Researcher: The target is the UPF0342 protein Csac_0863 from Caldicellulosiruptor: MRNVYDIAYELANALKESNEFKRFKAAKEKIEKDEKLKQMVMDFKKKQLELEQKRLQGQEVTSSDVYSLQQLYQIISLNPDIEEYLSSEMMLAKILADISKIIAEAVDLKDEMFGLLESK

The starting binder is this nanobody: EVQLLESGGGLVQPGGSLRLSCAASGFTVRDSAMSWVRQAPGKGPEWVSGIEAGSGTTYYADSVQGRFTISRDNSKNTLYLQMNSLRAEDTAVYYCARNNGPSFFIMVLGLGILSRGQGTLVTVSS

A model of the two together, with the target as the first chain:
Amino acid sequence: MRNVYDIAYELANALKESNEFKRFKAAKEKIEKDEKLKQMVMDFKKKQLELEQKRLQGQEVTSSDVYSLQQLYQIISLNPDIEEYLSSEMMLAKILADISKIIAEAVDLKDEMFGLLESK
Amino acid sequence: EVQLLESGGGLVQPGGSLRLSCAASGFTVRDSAMSWVRQAPGKGPEWVSGIEAGSGTTYYADSVQGRFTISRDNSKNTLYLQMNSLRAEDTAVYYCARNNGPSFFIMVLGLGILSRGQGTLVTVSS
């Protein structure tokens, strides 16, 4: 059996060749070629970061904050290229989270790893 | 197999209250982000409320803030939605949903729904 680092690089290569990653990469490149779309995504990401900082600092994220985020998402997602970018990013993030969970469960570190990631 | 079974809907007058229940099996409610989503006749789905895995931090749509309360009972593996001061515009089929996603944002945007029940109808009418 090959050592764990050889297998980790094989996993990384499989991820790079996956349909999920290729979809995300293509969507990201398309956004980055259009300065207007790039700015719209950056504005949305800035709002997300602002709310994430409030959560991590223990500040209340109000229903008004949530509404503002929802309205912005709804507007920018009308653009199909932005929608594809956000959707593909979510799919890739799910796969990475699933892989982390598989690893954590295999070595009985589930609670410690997921506590550090602050996700289920 | 993951199952979600909503109950507690019915006909209620404006200003009234209802408590919805969502019995879950096949997973532990505390370990998942959970949401209530509603769909009014002829409209698209609307995220109503959510509760974070673990911490239990709750969030509400602006339209229900102060009137609705999401909660869970981990010993019964059940999610609840207490609905007070009901209005005609609250009329909808209410669904219990298990969210998938590494972040609060997926939950509050109503994305990444892994599973949901068949729904329970709430009608607010005179």

Where does it sit, numbering each chain sequentially rather than by an antibody scheme?

Modeller: On a mostly helical surface. Its CDR3 loop lays hydrophobic side chains against target residues including Leu51, Val66, Leu69, Tyr73 and Met90. From CDR2, Glu52 forms a salt bridge and Tyr59 a hydrogen bond with the target's Arg55. All structures and effects of sequence changes here are computed, not measured.

Researcher: Does the candidate with aspartate in place of Ile106, in CDR3, show enhanced affinity over the start?

Modeller: Yes, predicted affinity is enhanced. Either side chain rests against the target's Met90, so the contacts don't explain the gain. This candidate becomes the parent, the design that changes are made on and compared with.

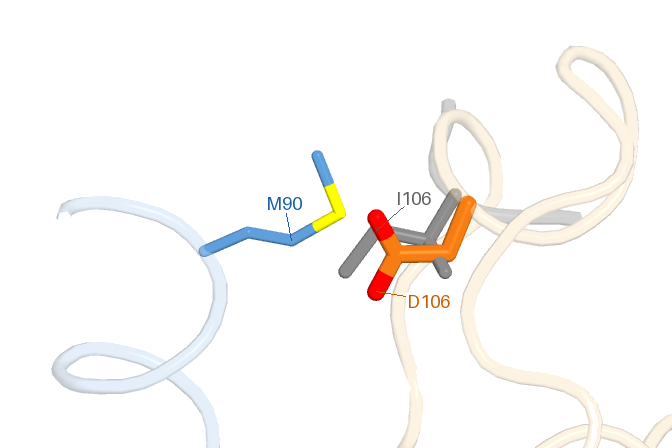
Aspartate in place of Ile106 beside target Met90, with the old side chain gray, the new one orange and the target's residues blue. In every panel, a dashed line is a polar contact in that particular model; the text goes by what most predictions agree on, which may be fewer bonds.

Researcher: Does the nanobody bind better with tyrosine in place of Phe104, also in CDR3?

Modeller: No, it is predicted to bind far worse. The parent's phenylalanine lies against the target's Arg55, while this candidate cannot be placed reliably. The added hydroxyl may be hard to accommodate, but that is conjecture.

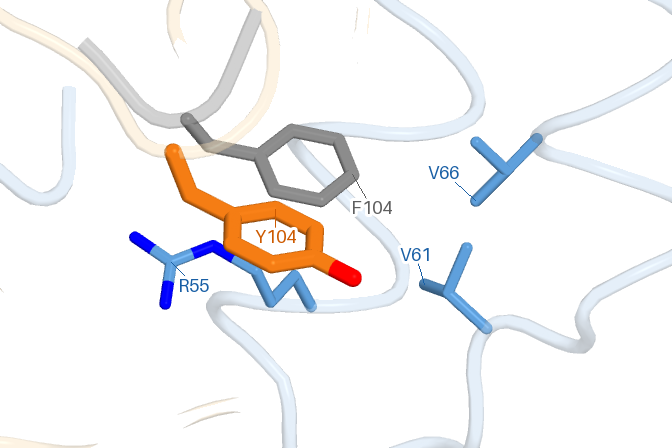
Tyrosine in place of Phe104, with target Arg55, Val61 and Val66.

Researcher: With arginine in place of Phe104, is binding tighter or looser?

Modeller: Far looser, by the prediction. Again there is no trustworthy binding arrangement to inspect. Trading a ring beside the target's Arg55 for another positive charge plausibly causes repulsion.

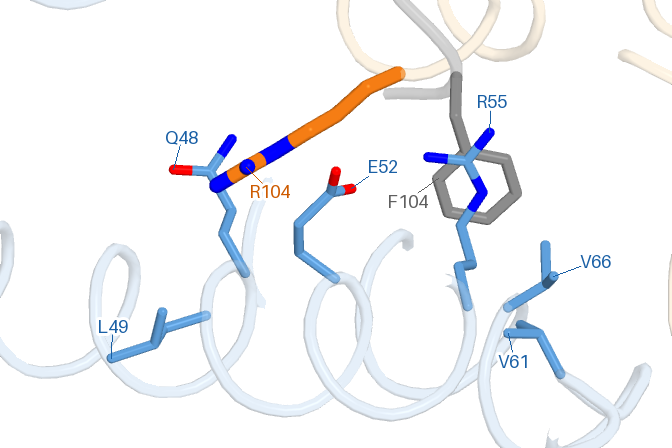
Arginine in place of Phe104, laid onto the parent's pose, with target residues including Glu52, Arg55 and Val61.

Researcher: Is tryptophan in place of Phe104 tolerated without loss of affinity?

Modeller: Yes, and modelled affinity even improves greatly. Where phenylalanine meets only the target's Arg55, tryptophan also reaches Leu51 and Val61 and hydrogen-bonds to the target's Glu52. Its larger ring system probably fills the site better, while offering an NH donor that phenylalanine lacks. The binder's Pro102 also settles against target Ala93 and Lys94. This is the new parent.

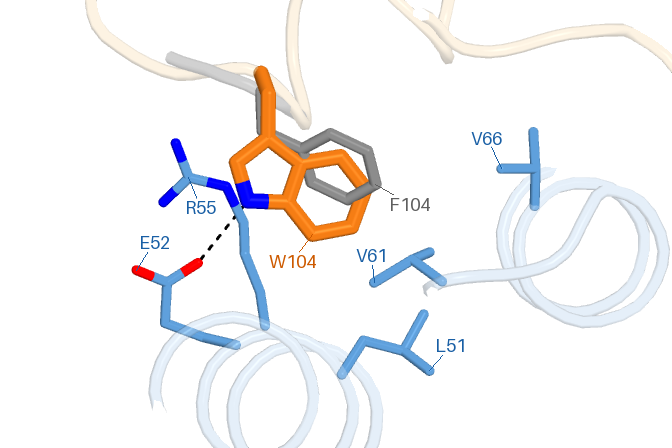
Tryptophan in place of Phe104, with target Leu51, Glu52, Arg55, Val61 and Val66.

Researcher: Up, down or flat: binding with aspartate in place of Leu114, in CDR3?

Modeller: Up, in the prediction. Neither residue keeps a steady hold on the target, so the effect is presumably indirect, perhaps through the loop's shape. The binder's Pro102 gains contact with target Met90, though that need not be the cause. The change is carried forward into the parent.

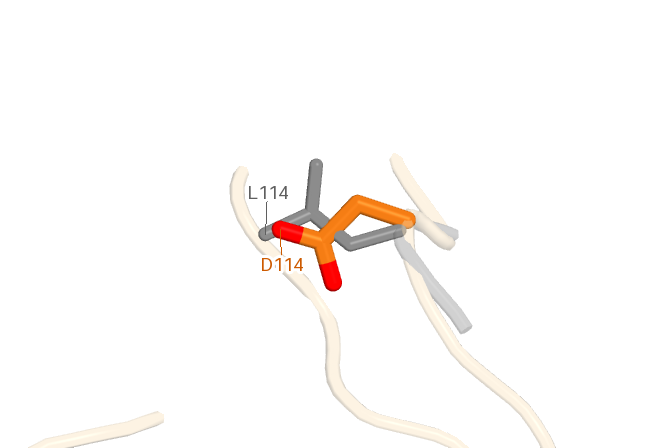
Aspartate in place of Leu114, with no target residue near enough to draw.

Researcher: Does aspartate in place of Tyr59, in CDR2, cost any binding?

Modeller: Yes, predicted binding weakens. Tyrosine hydrogen-bonds to the target's Arg55 and leans on Val61, whereas aspartate only grazes Val61 and Val66. The binder's Trp104 gains contact with Val66 but loses its hydrogen bond to target Glu52, and binder Trp47 and Pro102 part from Val66 and Met90 respectively. The short, charged side chain seems to unsettle its surroundings.

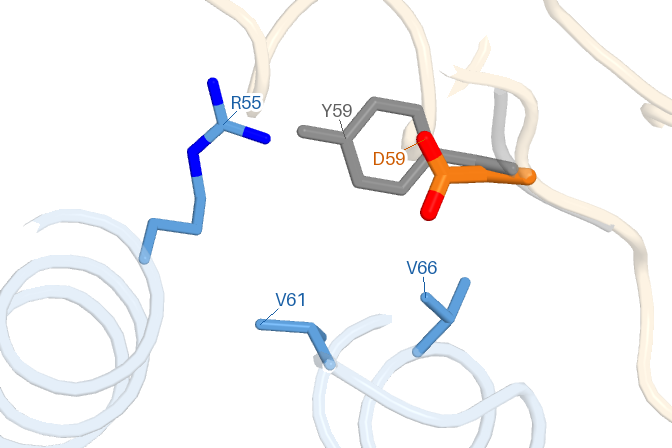
Aspartate in place of Tyr59, with target Arg55, Val61 and Val66.

Researcher: Does tyrosine in place of Phe105, in CDR3, enhance affinity over the parent?

Modeller: No, computed affinity is comparable, so the parent stays. Phenylalanine touches the target's Gln48, Glu52 and Leu69, while tyrosine keeps only Gln48. Binder Pro102 also leaves target Met90. Those lost contacts apparently matter little.

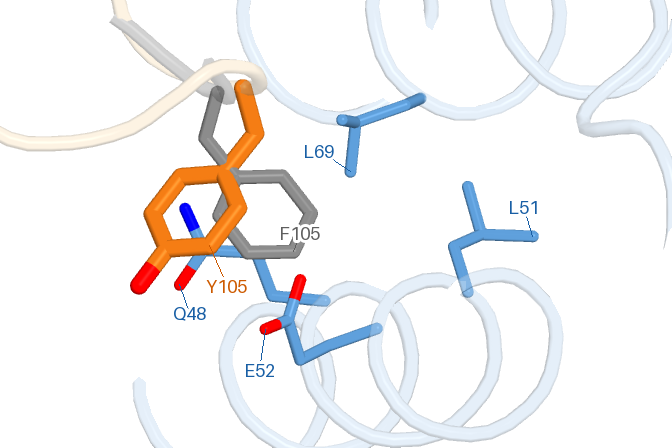
Tyrosine in place of Phe105, with target Gln48, Leu51, Glu52 and Leu69.

Researcher: Is binding better with tyrosine in place of Asn100, in CDR3?

Modeller: No, it is expected to be worse. Tyrosine keeps asparagine's contact with target Lys94 and adds Met91. Elsewhere, binder Asp31 gains a salt bridge to target Lys110, and binder Pro102 loses Met90. These contacts don't explain the decline, though the ring's bulk might strain the loop.

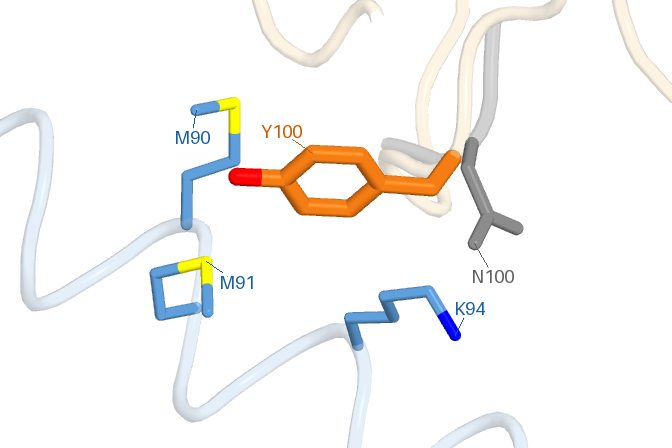
Tyrosine in place of Asn100, with target Met90, Met91 and Lys94.

Researcher: Does the candidate with methionine in place of Leu109, in CDR3, bind more tightly or more loosely?

Modeller: More loosely, as modelled. Both residues nestle against the target's Leu69, Gln70 and Tyr73. Binder Trp104 adds packing against target Glu52, while binder Pro102 slips off Met90. With the same neighbours at position 109, the likely difference is shape: branched leucine may fit more snugly and give up less freedom on binding than flexible methionine.

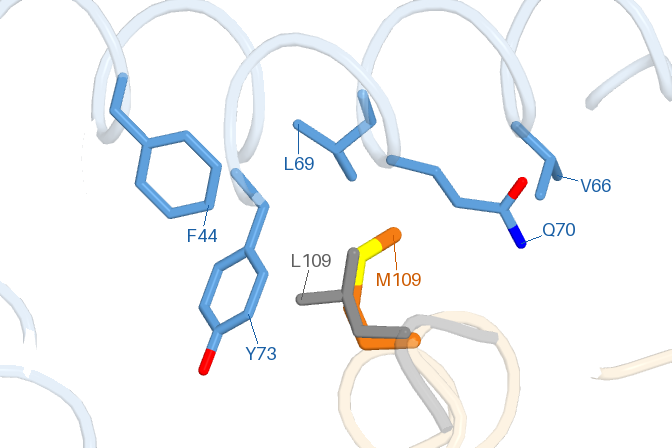
Methionine in place of Leu109, with target residues including Leu69, Gln70 and Tyr73.

Researcher: Is aspartate in place of Asn100 tolerated?

Modeller: Yes, with predicted affinity about unchanged, so the parent stands. The two are similar in size and both touch the target's Lys94. The new negative charge forms no salt bridge with that lysine.

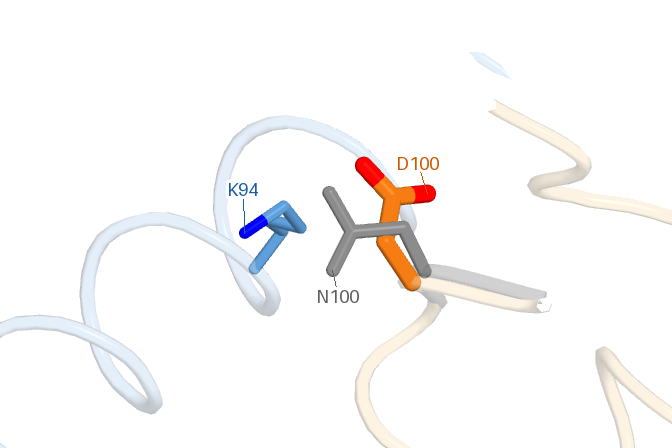
Aspartate in place of Asn100, with target Lys94.

Researcher: Does binding go up, go down or stay flat with asparagine in place of Trp104?

Modeller: Computed binding goes down. Asparagine merely brushes the target's Arg55, giving up tryptophan's contacts with Leu51, Val61 and Glu52, and binder Tyr59 loses its hydrogen bond to Arg55. Binder Phe105 trades target Gln48 for Leu51 and Val61, and binder Leu109 reaches target Phe44, but this apparently cannot make up for the missing rings.

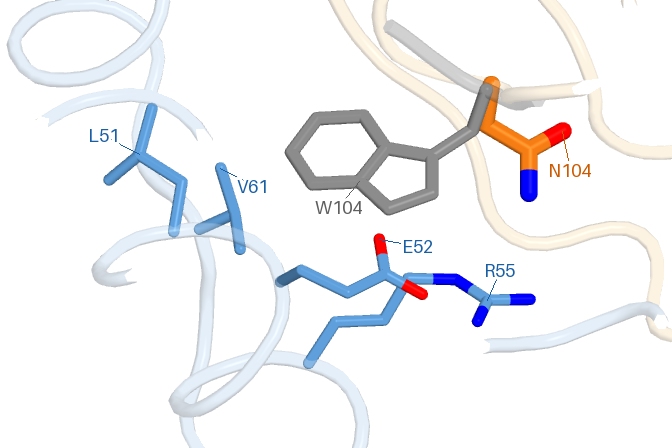
Asparagine in place of Trp104, with target Leu51, Glu52, Arg55 and Val61.

Researcher: Does glutamate in place of Phe105 cost us anything?

Modeller: No, predicted binding holds about level, and the parent is kept. Glutamate retains contact with the target's Gln48 and Leu69 and adds a hydrogen bond to Gln48, but sits near the like charge of target Glu52. Those effects may cancel. Binder Pro102 again loses target Met90 without evident harm.

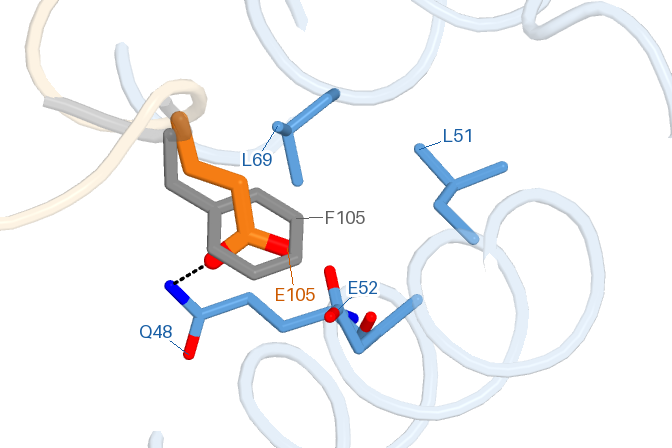
Glutamate in place of Phe105, with target Gln48, Leu51, Glu52 and Leu69.

Researcher: Is affinity enhanced with lysine in place of Gly54, in CDR2?

Modeller: No, it is predicted to be comparable, and the change is not kept. Glycine has no lasting target contact, while lysine reaches the target's Asp111 and forms a salt bridge. Such a bridge may only just repay the cost of shedding water and immobilising a long side chain.

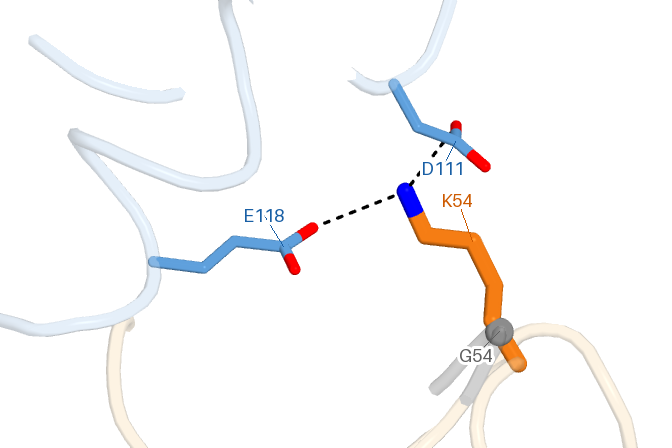
Lysine in place of Gly54, with target Asp111 and Glu118.

Researcher: Does the nanobody bind better with alanine in place of Pro102, in CDR3?

Modeller: No, about the same in the prediction, so proline stays. Proline lies against the target's Met90, Ala93 and Lys94, and alanine against Ala93 alone. That suggests neither proline's rigidity nor its wider contact is essential.

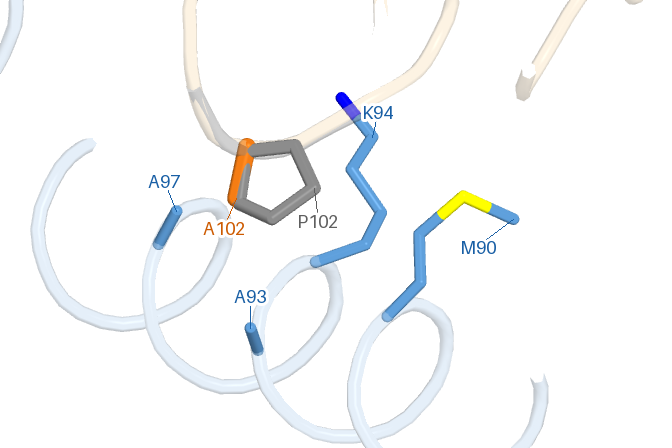
Alanine in place of Pro102, with target Met90, Ala93, Lys94 and Ala97.

Researcher: Is binding tighter or looser with glutamine in place of Tyr59?

Modeller: Neither; it is expected to bind about as well, leaving the parent unchanged. Glutamine loses the hydrogen bond to target Arg55 and only skims Val61 and Val66, and binder Pro102 leaves Met90. Aspartate does all that too, so its penalty more likely comes from its charge or from disturbing binder Trp47 and Trp104.

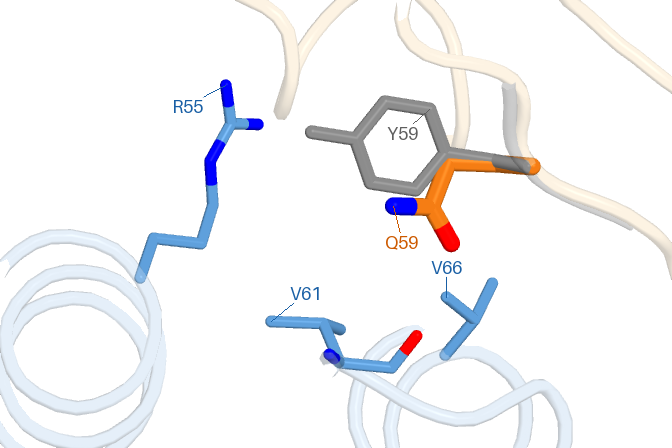
Glutamine in place of Tyr59, with target Arg55, Val61 and Val66.

Researcher: Which candidate ranks highest overall?

Modeller: The one combining Trp104, Asp106 and Asp114. It is predicted to bind far better than the start, with a confidently modelled interface: EVQLLESGGGLVQPGGSLRLSCAASGFTVRDSAMSWVRQAPGKGPEWVSGIEAGSGTTYYADSVQGRFTISRDNSKNTLYLQMNSLRAEDTAVYYCARNNGPSWFDMVLGLGIDSRGQGTLVTVSS

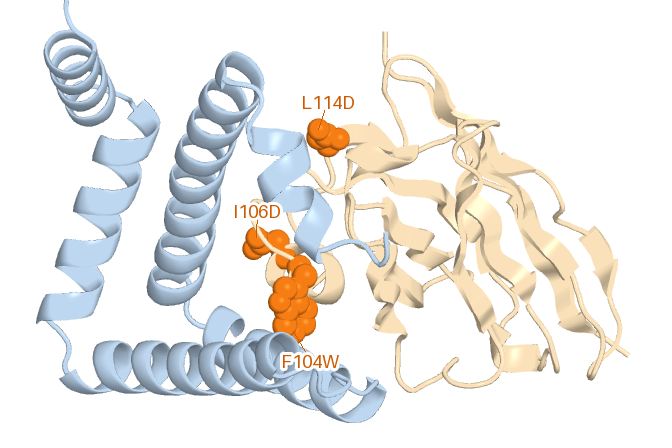
The whole final complex, with the target pale blue, the binder pale orange and side chains that differ from the start as orange spheres.

Researcher: What does this target want from a binder?

Modeller: The predictions favor an interface carried by CDR3. Position 104 does best with tryptophan, covering the target's Leu51, Arg55 and Val61 and donating a hydrogen bond to its Glu52. Position 109 suits leucine, against target Leu69, Gln70 and Tyr73. Aspartate is preferred to the original hydrophobic residues at 106 and 114, for reasons the contacts leave unclear.

There is more latitude elsewhere in the binder: 105 accepts tyrosine or glutamate, 102 alanine, 100 aspartate, 59 glutamine and 54 lysine, each without predicted gain. The predictions argue against tyrosine, arginine or asparagine at 104, methionine at 109, bulky tyrosine at 100 and aspartate at 59.